Student: The target is the bacterial redox-sensitive transcriptional activator SoxR.

Its sequence is: MEKKLPRIKALLTPGEVAKRSGVAVSALHFYESKGLITSIRNSGNQRRYKRDVLRYVAIIKIAQRIGIPLATIGEAFGVLPEGHTLSAKEWKQLSSQWRERVGSAHSYLSGAA

The starting minibinder is: MDESGLSVEERKFYSFVQLIRQFTADYAGLTREAYEQGPTEAQFDRKKKVIKEEFERKLRPAMQ

Folding the sequences together gives this model.
Amino acid sequence: MEKKLPRIKALLTPGEVAKRSGVAVSALHFYESKGLITSIRNSGNQRRYKRDVLRYVAIIKIAQRIGIPLATIGEAFGVLPEGHTLSAKEWKQLSSQWRERVGSAHSYLSGAA
Amino acid sequence: MDESGLSVEERKFYSFVQLIRQFTADYAGLTREAYEQGPTEAQFDRKKKVIKEEFERKLRPAMQ
């Protein structure tokens, strides 16, 4: 069932990620410097990325194109549970945590209004 | 879920998170389809493009 498309066990080079994502390698380094993606180092001290980075880079590109600040993108990545719809109760909890981490309730989303 | 007790900015953040989750689920479903059907790399890339376009199409109005 898992033989043709490895999920986590394949590591990608920065060049492979850039090619598949349509961004420059410098953009990957920039996203990493902002804490939006994570790399690991191989035995030769070269960056490698888990395959799920492709999803994160796609999200970052699209959100930036719409004008969502990188800080807001980072907050969204930090609060994602598993892929199901949150209840209203869970959202109230998440909103409290979001306000606490951002410091101000409106500082990062004002430009999108 | 509704917007009761949420500011406009909190509703926008909620929508963003929910659309990311929909996109992630669509990507996972596409990976499963590729595993089962064995599509060419080009077919797989085309379907990923459609999913990305739908995410952007939904996200843009949600953030206005």

All structures and binding effects discussed here are computed, and none is measured. What happens when the binder takes F13I and Q18S together?

Tutor: The pair brings a large predicted loss. In the starting binder's first helix, F13 rests against the target's T72, E75, A76, V79 and W98, while Q18 meets target W91. The mutant cannot be placed reliably. Losing the broad aromatic ring is a plausible cause, but the two mutations are not separated.

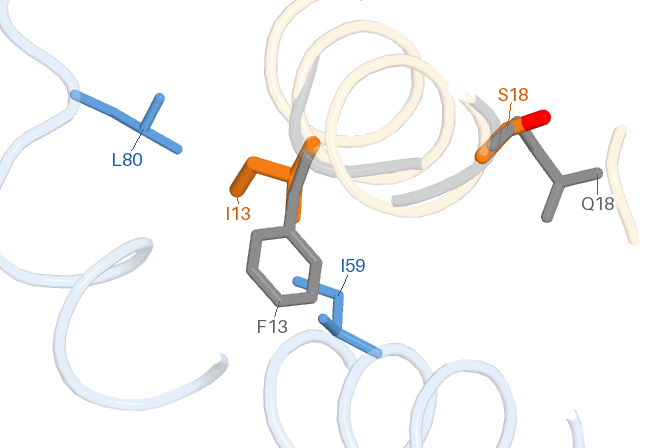
F13I and Q18S are shown with target I59 and L80, with old side chains gray, new ones orange and target residues blue. Throughout, dashed lines are the polar contacts of just the one model drawn; the description keeps to bonds found in a majority of the models.

Student: What about E10Q, on the same helix?

Tutor: It is computed to be strongly unfavorable. Binder E10 lies against target W98 and R99 and forms a salt bridge with the arginine. Glutamine has a similar size without the charge, and no dependable complex emerges, which suggests that the charge helps position this binder.

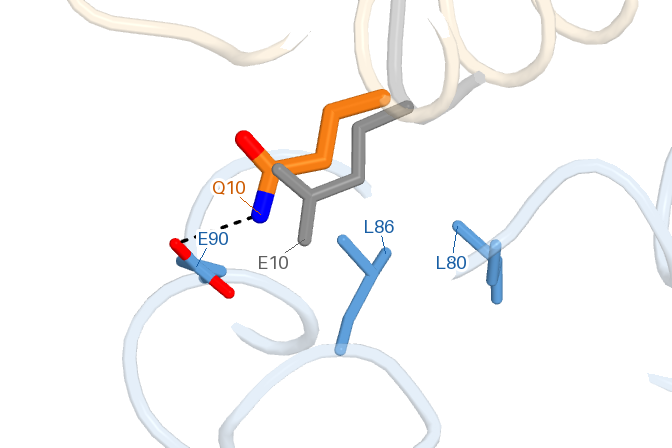
E10Q is shown with target L80, L86 and E90.

Student: And V17Y?

Tutor: That gives a large predicted loss. Binder V17 fits among the target's A76, L80 and W91. Tyrosine is probably too bulky for this hydrophobic spot, though the mutant's placement is too uncertain to confirm a clash.

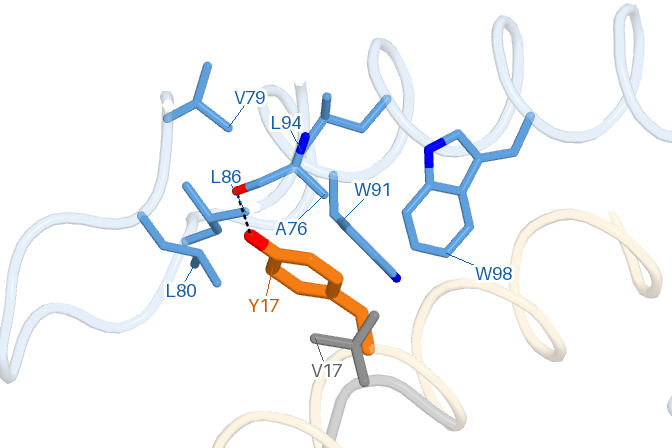
V17Y appears among target residues including A76, L80 and W91.

Student: How does E10N fare alongside Y27H?

Tutor: The predicted loss is large. Binder N10 holds no lasting contact, so the salt bridge to target R99 is gone. Farther along the first helix, H27 still touches target R55, as the tyrosine does. Binder K48 also comes near the similarly charged target R20. The result agrees with a role for E10's charge, but Y27H may contribute.

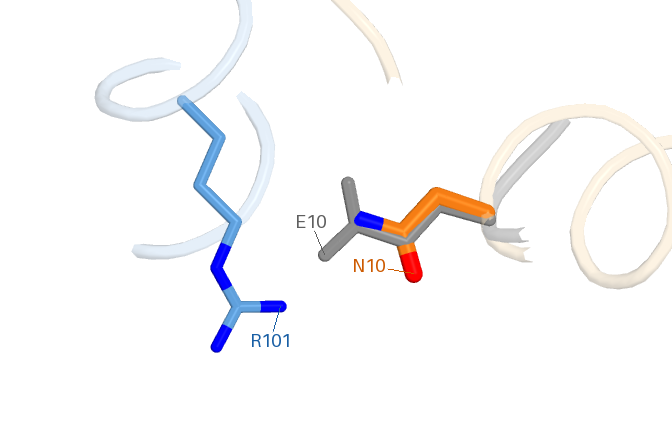
E10N is shown with target R101.

Student: What does Y35D do in the loop between the helices?

Tutor: It produces a large predicted gain, and this mutant becomes the parent sequence. Binder Y35 has no consistent partner, whereas D35 forms a salt bridge with target R51. The binder shifts, bringing its G38, P39 and T40 against target K4, L5 and E2, respectively, the first two through hydrogen bonds from the binder's backbone. Binder E10 loses touch with target W98, and binder V17 with target W91. An acidic side chain plausibly draws the loop toward this largely basic region.

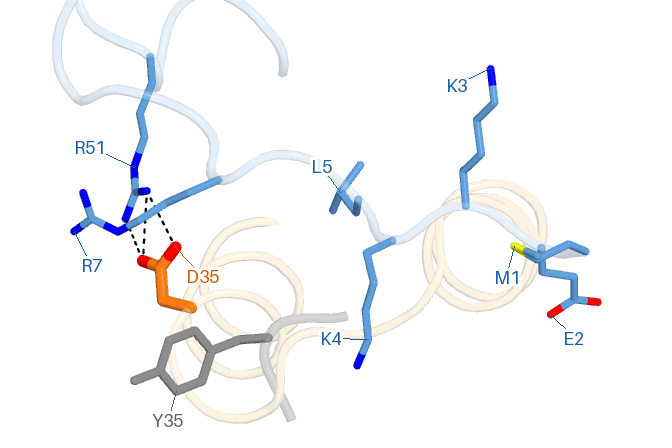
Y35D is shown with target R51 and N-terminal residues including E2, K4 and L5.

Student: With D35 in place, what is the effect of F23H?

Tutor: It is computed to be highly unfavorable. F23, in the binder's first helix, sits against target R55, A58 and I59. With histidine, the binding mode is unresolved. A smaller, more polar ring probably covers that patch poorly.

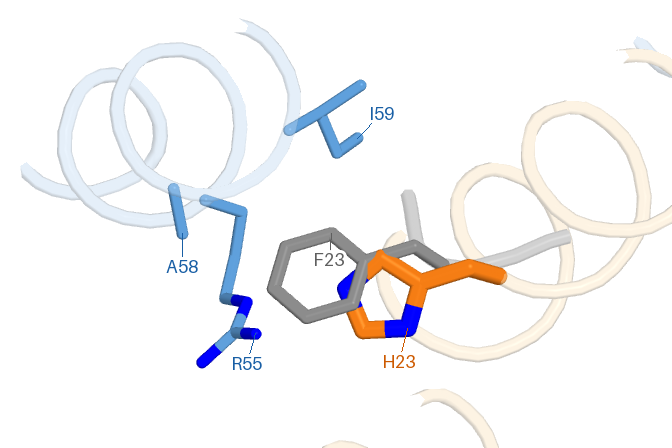
F23H is shown beside target R55, A58 and I59.

Student: And F23L?

Tutor: This is also a large predicted loss, with no trustworthy docking. Leucine is hydrophobic, so that property alone seems insufficient. The size and flat face of phenylalanine may matter too.

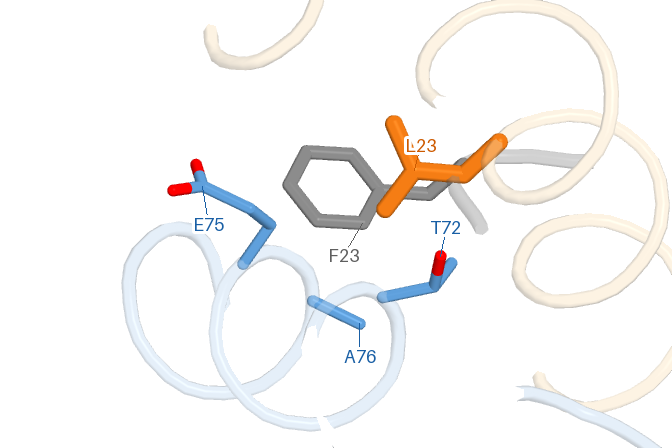
F23L is shown with target T72, E75 and A76.

Student: What comes of combining Y27F and T31V?

Tutor: Together they are computed to be very unfavorable. Late in the binder's first helix, Y27 leans on target R55 and T31 grazes target R51. Each mutation takes away a hydroxyl group, but without a reliable model of the complex, neither can be singled out.

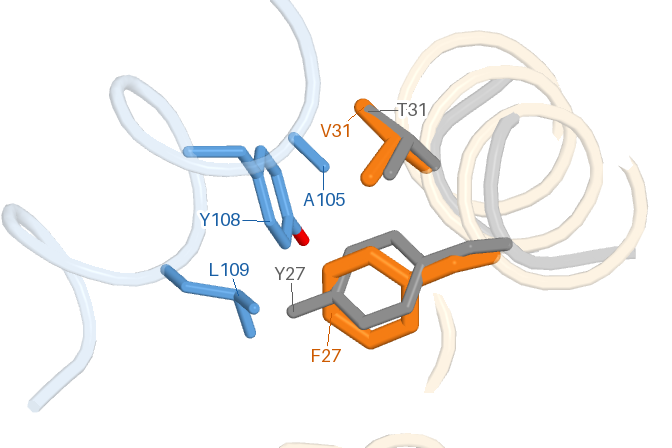
Y27F and T31V are shown with target A105, Y108 and L109.

Student: How about T31E alone?

Tutor: Predicted binding is essentially unchanged. Binder E31 trades the glancing contact with target R51 for a salt bridge to target R55, and binder E9 reaches target W98. The new ion pair may only repay the cost of shedding water. The parent sequence keeps T31.

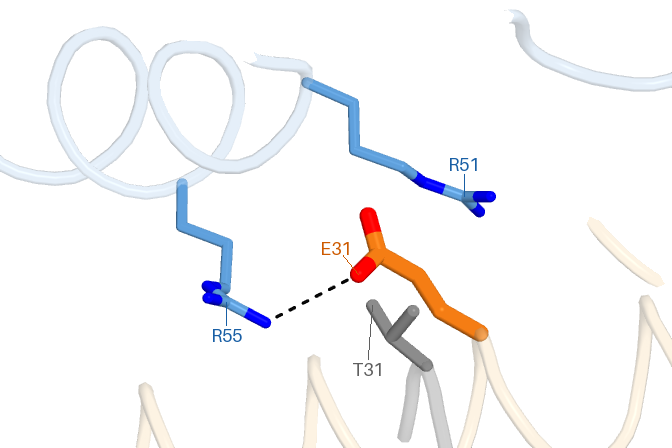
T31E is shown near target R51 and R55.

Student: What does F23S do?

Tutor: It causes a large predicted loss and leaves the binder without a well-defined position. Small, polar serine is unlikely to replace the ring against target R55, A58 and I59. As with histidine and leucine, the inference is that this site wants a large, nonpolar aromatic group.

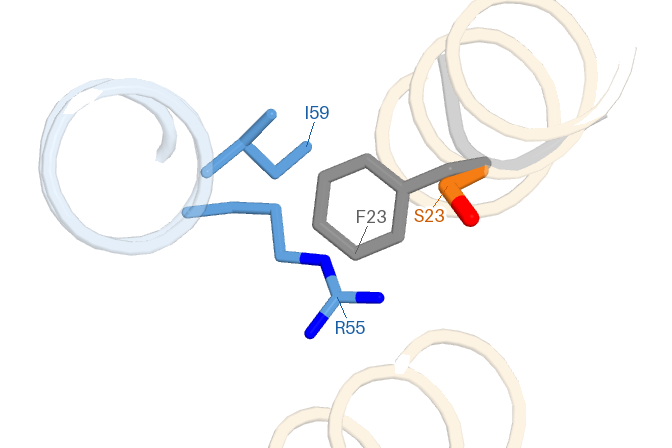
F23S is shown with target R55 and I59.

Student: What about E3Q with K48F?

Tutor: The combination is computed to be favorable, and both mutations join Y35D in the parent sequence. Binder position 3 has no stable contact before or after. In the second helix, K48 only brushes target R20, while F48 settles against target L54. Replacing a positive charge near arginine with a hydrophobic contact is a likely explanation, although K48F is not tested alone.

The binder also moves. Its F16 and V17 gain contacts with target I59 and L80, and its T24 hydrogen-bonds to target R55. In exchange, binder I20 leaves target F77, and the bonds from binder D35 and G38 to target R51 and K4 disappear.

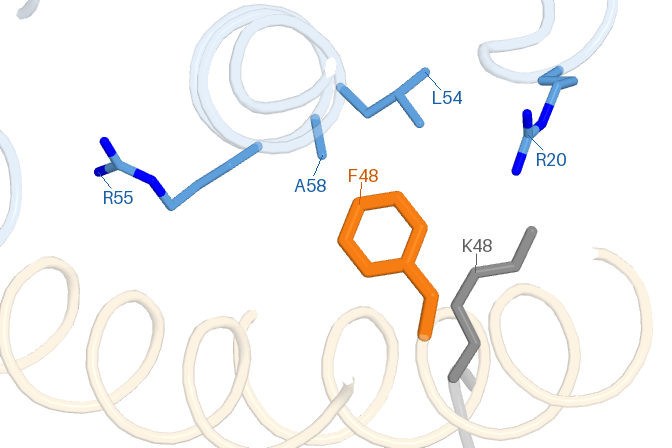
K48F is shown with target R20, L54, R55 and A58.

Student: How do Q37K and K52A compare with that parent sequence?

Tutor: They are computed to be about neutral and are not kept. In the binder's loop, Q37 lies against target R7, which K37 only skims. In its second helix, K52 contacts target A58, while A52 just reaches target I62. New contacts from binder G5, E9 and E10 around target W98 and R99 may compensate.

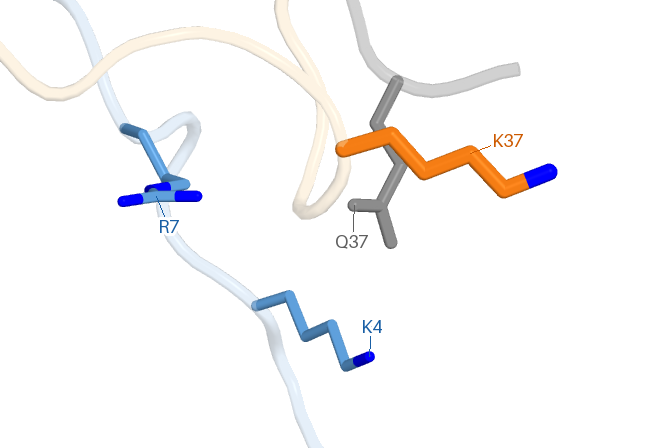
Q37K is shown with target K4 and R7.

Student: And Q18L together with D45W?

Tutor: A large predicted loss follows, with no convincing arrangement of the chains. In the parent sequence, Q18 touches target W91, and D45 in the second helix makes a salt bridge with target R20. Swapping that acid for bulky tryptophan could be costly, but Q18L may share the blame.

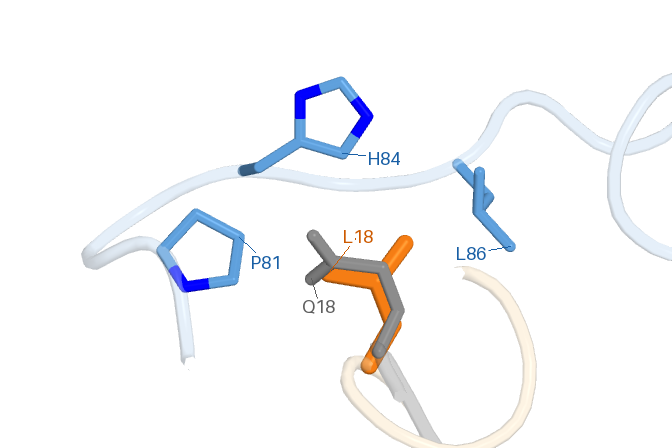
Q18L is shown with target P81, H84 and L86.

Student: What happens with F16V?

Tutor: It is computed to be strongly unfavorable. From the binder's first helix, F16 spans target I59, A63, I68, I73 and A76. Valine reaches only I68, probably leaving the hydrophobic hollow underfilled. Binder Q37 also loses target R7, and new contacts from binder F44 and L59 to target I8 and A63 do not make up the difference.

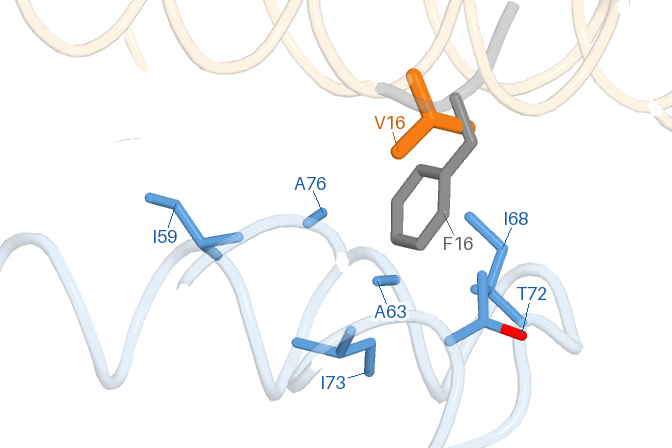
F16V appears among target I59, A63, I68, T72, I73 and A76.

Student: What about Q18R by itself?

Tutor: There is no appreciable predicted change, so the parent sequence keeps Q18. Binder R18 gives up the contact with target W91. Meanwhile, binder V17 loses target L80, and binder R21 gains a hydrogen bond to the backbone of target G83. The glutamine's contact therefore looks dispensable in this background.

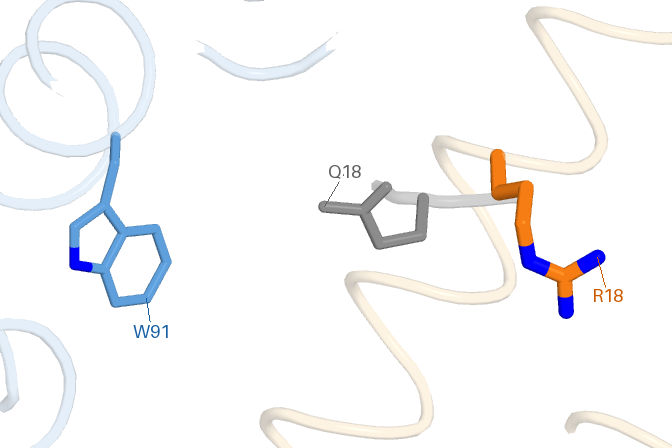
Q18R is shown with target W91.

Student: How does the mutant with F13L and E41D do?

Tutor: It shows a predicted loss. Binder L13 touches only target W91, in place of the phenylalanine's broad patch. In the second helix, binder E41 contacts target I8, hydrogen-bonds to the backbone of target K9, and bridges to target R20 and R51. The shorter D41 retains only R20, and binder Q37 and G38 let go of target R7. Reduced reach at either mutated position could be responsible.

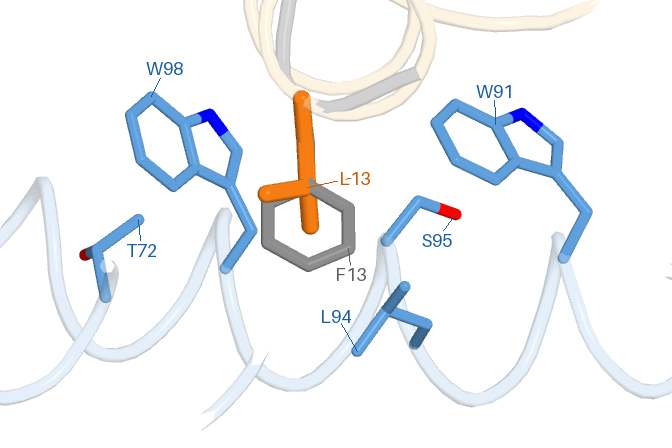
F13L is shown with target residues including T72, W91 and W98.

Student: What follows from T24Y plus G38F?

Tutor: The pair is computed to be highly unfavorable. Binder T24 hydrogen-bonds to target R55, and the backbone of binder G38 bonds to target R7. Aromatic side chains might crowd these sites or distort the loop, but the mutant's modelled position is too doubtful to tell.

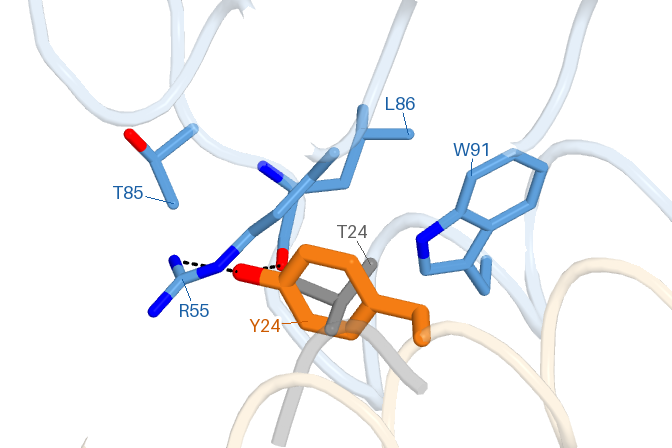
T24Y is shown with target R55, T85, L86 and W91.

Student: And D2S, near the binder's N-terminus?

Tutor: Predicted binding stays about level, and the mutation is not carried forward. Neither side chain engages the target consistently, although binder F13 picks up a contact with target W91.

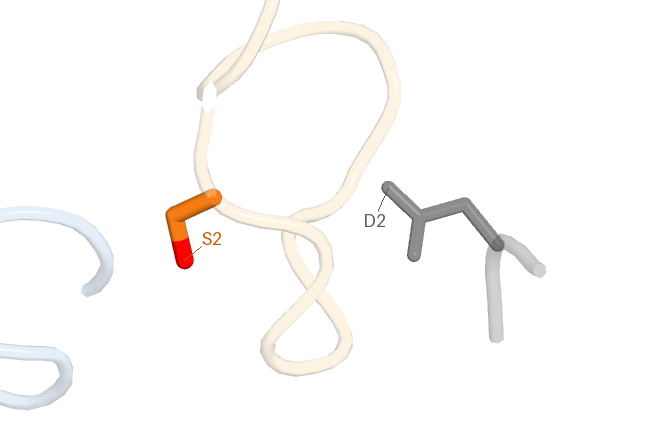
D2S is shown with no target residue close enough to draw.

Student: Which design ranks best overall?

Tutor: The one carrying E3Q, Y35D and K48F, which has a large predicted gain over the start and a confidently modelled interface.

Its sequence is: MDQSGLSVEERKFYSFVQLIRQFTADYAGLTREADEQGPTEAQFDRKFKVIKEEFERKLRPAMQ

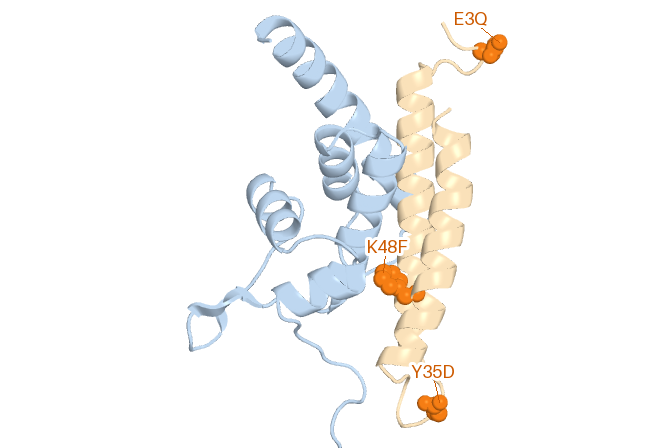
The whole complex is shown with the target pale blue, the binder pale orange, and the side chains from E3Q, Y35D and K48F as orange spheres.

Student: What does SoxR want from a binder, then?

Tutor: The predictions favor a first helix with broad aromatic side chains: F16 in the hollow around target I68 and I73, F23 against target A58 and I59, and probably F13 near target V79 and W98. Binder position 17 appears to need a compact hydrophobic residue. On the second helix, F48 covers target L54, while binder F55, L59 and M63, which are not varied, line the target's I62, I66 and I68 patch.

Around that core, the predictions favor acidic and hydrogen-bonding groups facing the target's arginines. In the best design, binder E41 pairs with target R20 and R51, binder D45 with target R20, and binder E56 with target R65, while binder T24 and Y27 meet target R55. Binder E10 and D35 are favored too, although their salt bridges do not persist in the final model, and an extra salt bridge need not bring a predicted gain. The changes to avoid are shrinking the core phenylalanines or making them polar, putting a bulky residue at position 17, and neutralizing E10.